The target is bacterial 3-dehydroquinate dehydratase.

Target sequence: MKVLIIHGPNMNLLGKHSQARLTLDKLNRSIRRFSREQSIQIKIFQTHDEAKVVTLLQRNRNKVDGVIISLGSWHPYAYTLLDTLKLINLPYRVVENKIIAKQYIEKTIFKLKNIIQNEDFEKAYIQGIKQVLNQ

Starting nanobody sequence: QVQLVESGGGLVQPGGSLRLSCAASGSIAALSKVGWYRQAPGEQRESVASMVGLHLILYADSVKGRFTISRDNAKNTVALQMNSLKPEDTAVYYCHAVSPRGHKRYAYWGQGTQVTVSS

Computed backbone of the complex, before any changes:
């Protein structure tokens, strides 16, 4: 089983400008630990470029079993990403920190049933992986 | 192709137990996912319990601690032990499996077995 994981805008700065203790490196270590424990293959990317995400989704559409994506500020506007996810028809979950993403999720174009929110970002990602692999 | 046949459904009182069994026509060791779904009248089919890959076992929150999924690769069977049954567990239960075929997931379903929890 293989999962594509995409960290969206500003995730590279997680924990570097706030009192939050979680950094992207720590988040990725937790994800990789879980995946090794469950014998799940993963690919992890971080980008600010929506077009790169579209390309990654298309190139991997026949190579992965599910997609985990954090959208952040893309929530109200990422029609191209949403259309791509519908076309490739892979299981996916949007994962967000409930506190950080609150304002963006209020204006999201994505269906709430596909969005996982948690105050603990690590739990949101792990729950997302579980849900996409159980589709 | 894999064929899945469920057994063990029936009528049971609240607080009772049932054990569902699913027999597969092929080796379940080659399957990337085996599990159980249920569908209550007027509701969507939902995942109850799954075994994904080698180590990942998943339960719906509503059944955690009450239901246990297991598999016997030698007998090509998947079982669901259901304890402390509640009226809300009343549904048709389906055996489900997924096998990879090239780059595609190939899903298999049983015909379903009725579980009714009523006094």

All structures and binding effects described here come from computation rather than measurement.

## Mutant 1: aromatics in CDR2

After L54→F + L58→Y in the binder, the predicted affinity is far lower than that of the starting design. Originally, binder L54 rests against target S39, and L58 against target K130 and N134. The mutant cannot be placed reliably on the target, so its contacts are unknown. One or both rings may be too bulky for surfaces that accommodate leucine.

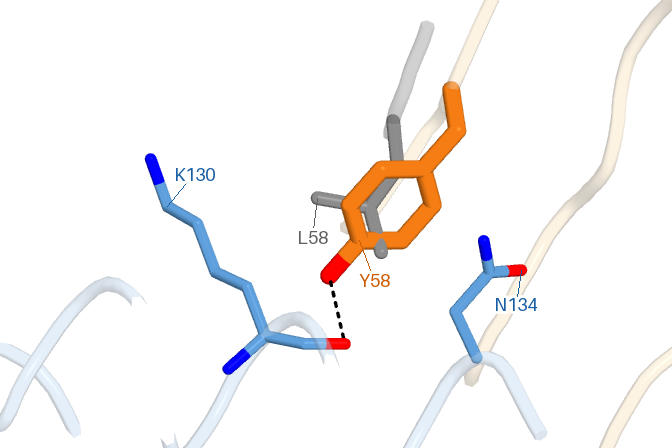
Binder L58→Y beside target K130 and N134, with the old side chain in gray, the new one in orange and target residues in blue. Throughout, dashed lines are the polar contacts of just the one model drawn; the description keeps to bonds found in a majority of the models.

## Mutant 2: aromatics in CDR2 and CDR3

When L58→W + R105→Y is modeled on the starting design, the complex is greatly destabilized. Tryptophan enlarges the side chain facing target K130 and N134, while tyrosine replaces an arginine that hydrogen-bonds to the backbone of target Q135. No dependable binding arrangement emerges, and either change could be responsible.

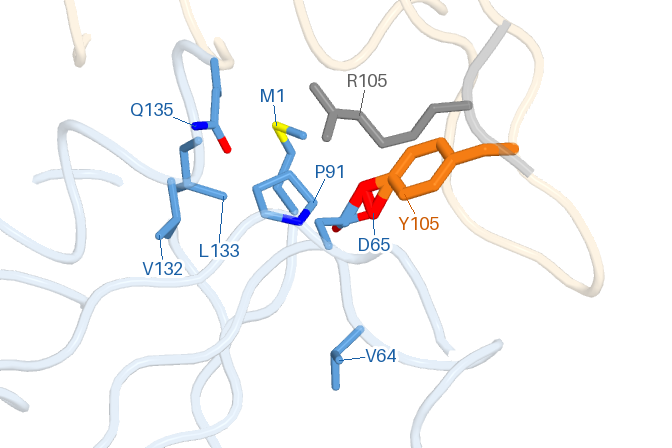
Binder R105→Y among target residues including V64, D65 and Q135.

## Mutant 3: hydrophobic exchanges in CDR2

With L54→F + L56→I, the binder is predicted to hold the target much less firmly than the starting design does. Binder L56 lies against target Q38 and hydrogen-bonds to it through its backbone, while L54 meets target S39. The mutant's placement is uncertain, but a larger ring or branching close to the backbone could distort this part of the loop.

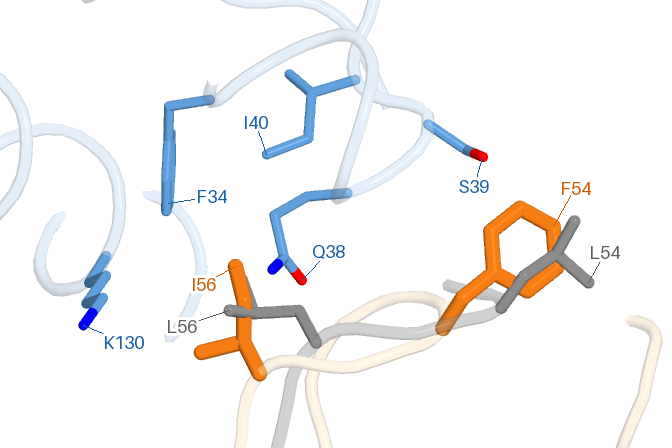
Binder L54→F + L56→I near target F34, Q38, S39, I40 and K130.

## Mutant 4: aspartate and lysine

After L58→D + R105→K, the computed affinity falls sharply, and the starting design remains the running best. Aspartate might seem a natural partner for target K130, but it sacrifices leucine's nonpolar packing surface. Lysine keeps arginine's charge, yet may not reproduce its hydrogen bond to target Q135. Without a credible bound structure, both explanations remain tentative.

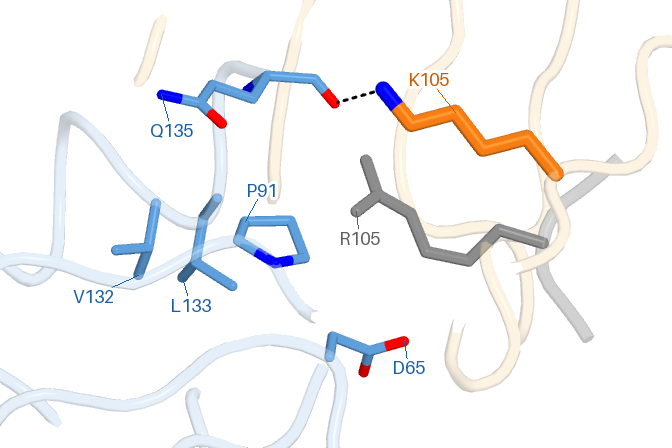
Binder R105→K near target D65, L133 and Q135.

## Mutant 5: alanine and lysine

When S32→A + V98→K is modeled, the complex is stabilized, and this mutant becomes the running best. In CDR1, alanine sits against target M1 just as serine does. In CDR3, valine makes no lasting contact, whereas the longer lysine hydrogen-bonds to the backbone of target Q135. Binder R105 meanwhile loses its bond to that backbone, so the contacts show an exchange of partners and do not fully explain the gain.

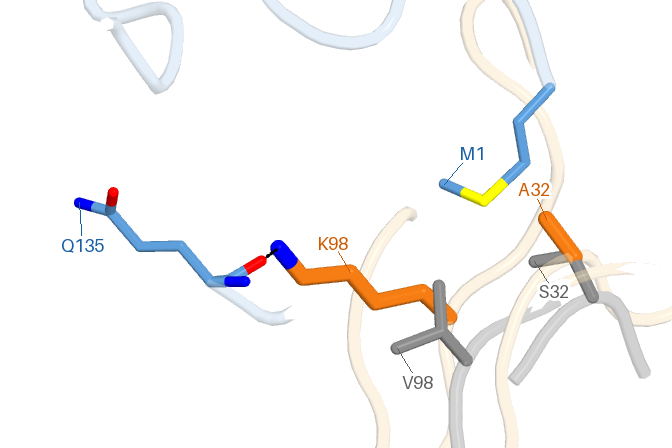
Binder S32→A + V98→K with target M1 and Q135.

## Mutant 6: replacing valine and proline

With V52→K + P100→A, the binder is expected to grip the target far less firmly than the running best, and no reliable complex is found. Binder V52 nestles against target M1 and L133, nonpolar neighbors that probably suit a charged lysine poorly. Binder P100 has no persistent contact, although removing its ring could loosen CDR3.

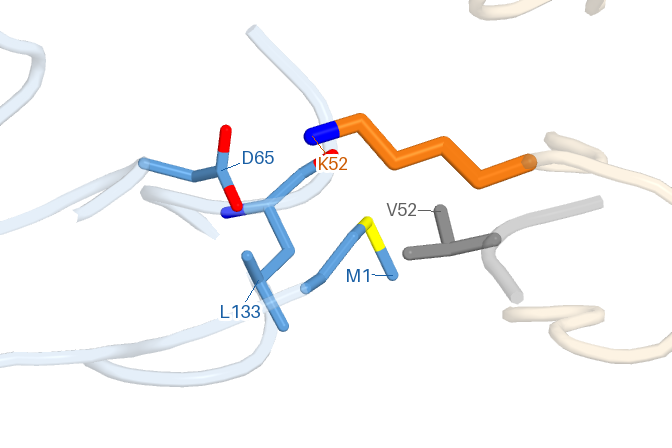
Binder V52→K beside target M1, D65 and L133.

## Mutant 7: smaller side chains

After L54→A + H103→G, the predicted affinity is higher, and both substitutions are carried forward. Where binder L54 only grazes target S39, alanine settles against target Q38 and forms a backbone-to-backbone hydrogen bond with it. Binder H103 has no steady partner by this stage, but the glycine backbone bonds to target D65.

The binder also shifts. Its K33 gains contact with target M1 and a bond to the backbone of target L133, its framework Y37 switches from the backbone of target N134 to that of Q135, and its K98 releases target Q135. Smaller side chains plausibly let the loop backbones approach more closely.

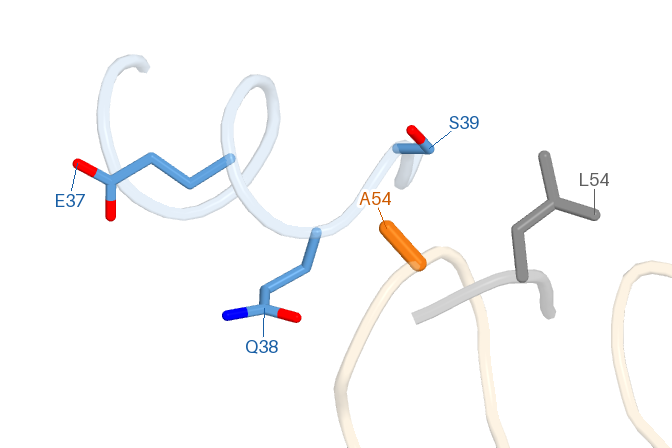
Binder L54→A next to target E37, Q38 and S39.

## Mutant 8: larger side chains in CDR2

Modeling S50→K + V52→F + G53→K strongly destabilizes the complex relative to the running best, leaving no trustworthy orientation. Beforehand, binder S50 hydrogen-bonds to target N134, V52 contacts target L133, and G53 skims target Q38 and S39. Enlarging them together probably crowds the interface, although the added charge may also matter.

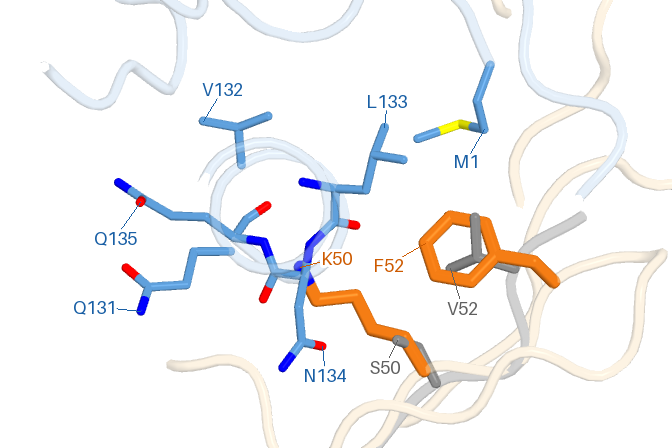
Binder S50→K + V52→F, with the mutant overlaid on the earlier design's pose, near target M1, L133 and N134.

## Mutant 9: adding and removing a ring

With L56→F + Y59→S, the modeled hold on the target is much weaker, and the running best stands. Phenylalanine keeps leucine's contacts with target F34 and Q38 and extends to target I40 and K130, while serine gives up tyrosine's faint contact with target N134. However, binder positions 54 and 56 lose their backbone hydrogen bonds to target Q38, and binder S47 loses its bond to the backbone of target N134. Broader packing apparently does not compensate.

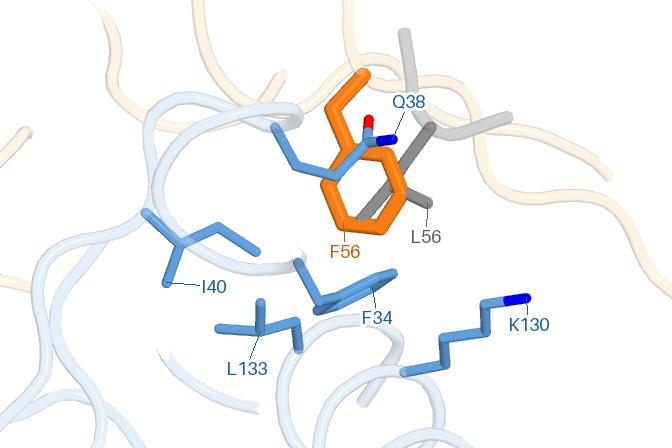
Binder L56→F among target F34, Q38, I40, K130 and L133.

## Mutant 10: glycine and isoleucine

After H55→G + P100→I, the computed affinity rises, giving a new running best. Glycine loses histidine's backbone hydrogen bond to target Q38, and isoleucine, like proline, only brushes the target around M1. Elsewhere, binder K33 gains a bond to the backbone of target Q135, and binder V52 and L58 gain packing against target M1 and L133, respectively. These gains may outweigh the losses, which include binder A54's packing against target Q38 and the links from binder K98 and G103 to target D65.

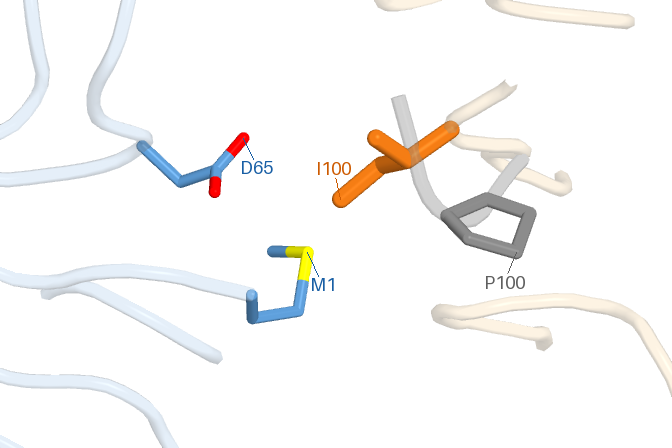
Binder P100→I near target M1 and D65, with the old binder overlaid on the new pose.

## Mutant 11: changes in polarity

When L58→Q + R105→L is modeled, the complex is far less stable than with the running best, and its geometry is unresolved. Binder L58 now lies across target K130, L133 and N134. Binder R105 runs along target K63, V64 and D65, bonding to the K63 backbone and forming a salt bridge with D65. Leucine can supply neither polar interaction, and glutamine probably packs less well at position 58.

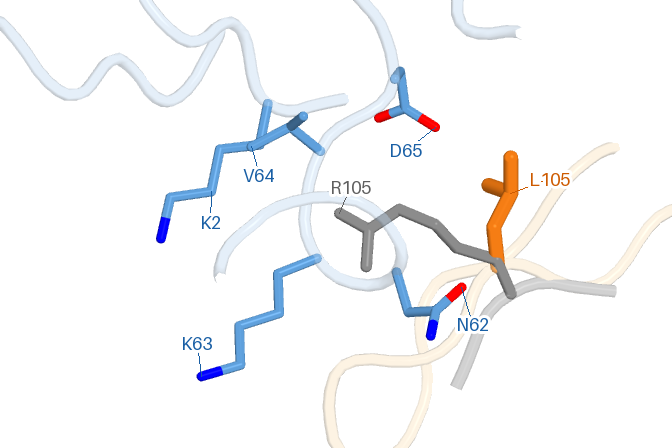
Binder R105→L alongside target K63, V64 and D65.

## Mutant 12: a substitution in each CDR

With V34→I + S50→N + S99→E, the binder is predicted to hold the target more firmly, and all three substitutions are kept. Asparagine preserves serine's hydrogen bond to target N134, while binder positions 34 and 99 make no steady target contact before or after. Binder K98 regains its salt bridge with target D65, suggesting an indirect adjustment of CDR3 that cannot be assigned to any single substitution.

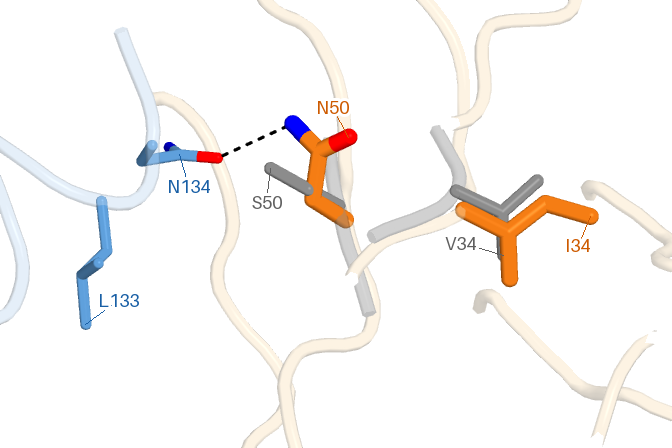
Binder V34→I + S50→N with target L133 and N134.

## Mutant 13: methionine and leucine

After L58→M + I100→L, the expected affinity is lower than that of the running best. Methionine meets target K130, L133 and N134 as leucine does, binder position 100 loses a marginal contact with target D65, and binder L56 gains contact with target K130. These contacts do not explain the decline, although flexible methionine may be costlier to hold in place.

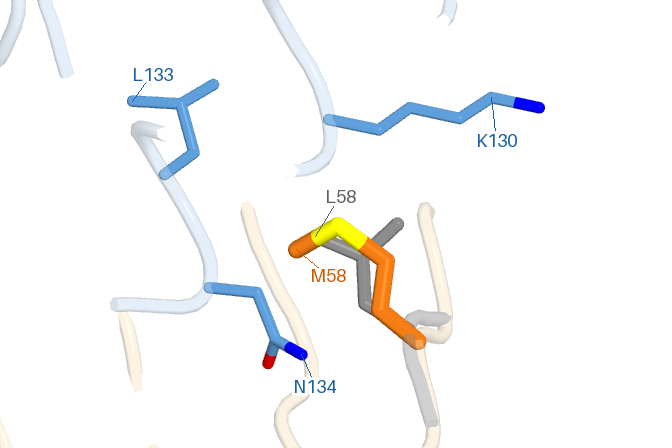
Binder L58→M against target K130, L133 and N134.

## Mutant 14: leucine and threonine

When G53→L + Y59→T is modeled, the complex is destabilized, and neither substitution is kept. Leucine presses against target S39, which glycine scarcely reaches, while threonine retains tyrosine's slight contact with target N134. Binder A54 loses its backbone bond with target Q38, and binder L56 leaves target F34, suggesting that the loop is displaced.

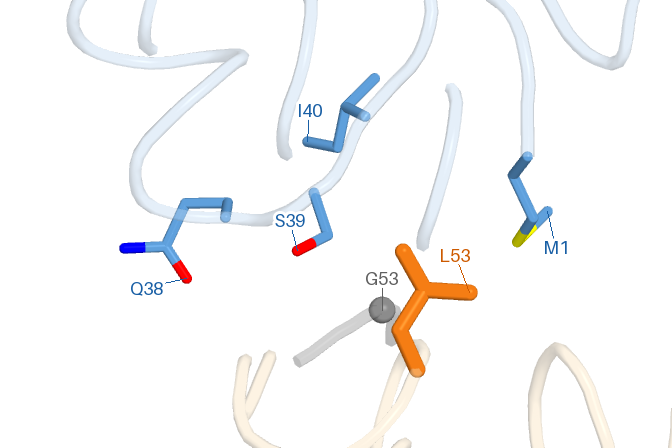
Binder G53→L near target M1, Q38, S39 and I40.

## Mutant 15: glutamine and threonine

With L58→Q + Y59→T, the binder is predicted to hold the target far less firmly than the running best. Glutamine still meets target K130 and N134 but loses target L133, threonine has no lasting contact, and binder L56 again leaves target F34. Diminished hydrophobic packing is a plausible cause.

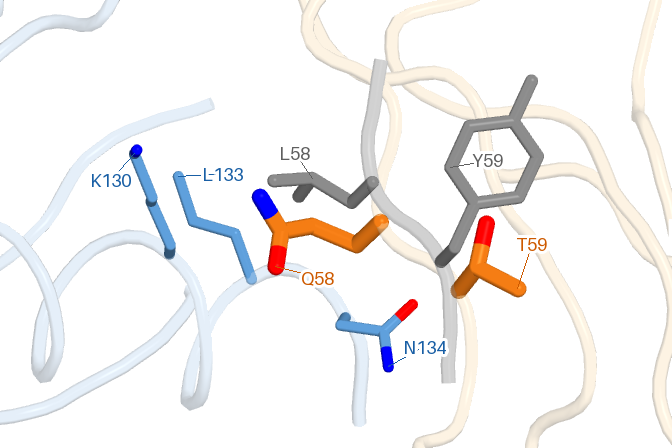
Binder L58→Q + Y59→T beside target K130, L133 and N134.

## The resulting design

Mutant 12 is the overall best, with far stronger predicted binding than the starting design. It carries S32→A + V34→I + S50→N + L54→A + H55→G + V98→K + S99→E + P100→I + H103→G.

Final sequence: QVQLVESGGGLVQPGGSLRLSCAASGSIAALAKIGWYRQAPGEQRESVANMVGAGLILYADSVKGRFTISRDNAKNTVALQMNSLKPEDTAVYYCHAKEIRGGKRYAYWGQGTQVTVSS

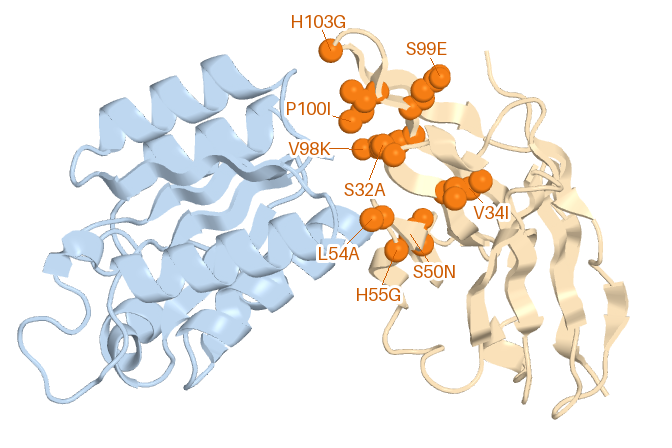
The whole final complex, with the target in pale blue, the binder in pale orange and side chains that differ from the start as orange spheres.

The predictions favor modestly sized nonpolar side chains for packing: binder A32 and V52 against target M1, binder L56 against target F34 and Q38, and binder L58 across target K130, L133 and N134. Every mutant replacing binder V52, L56 or L58 fares worse, although each also carries another substitution.

They also favor hydrogen-bonding side chains around the target's C-terminal L133, N134 and Q135, supplied by binder K33, N50 and framework Y37 and S47. Long, positively charged side chains, binder K98 and R105, complement target D65.

Near target Q38 and S39, the preference is for small residues at binder positions 53 to 55, with A54 bonding through its backbone. On the same evidence from combined substitutions, the predictions favor keeping binder Y59 and R105, and avoiding bulk at binder positions 53 and 54, aromatic rings at 52, 56 and 58, and polar or charged replacements at 52 and 58.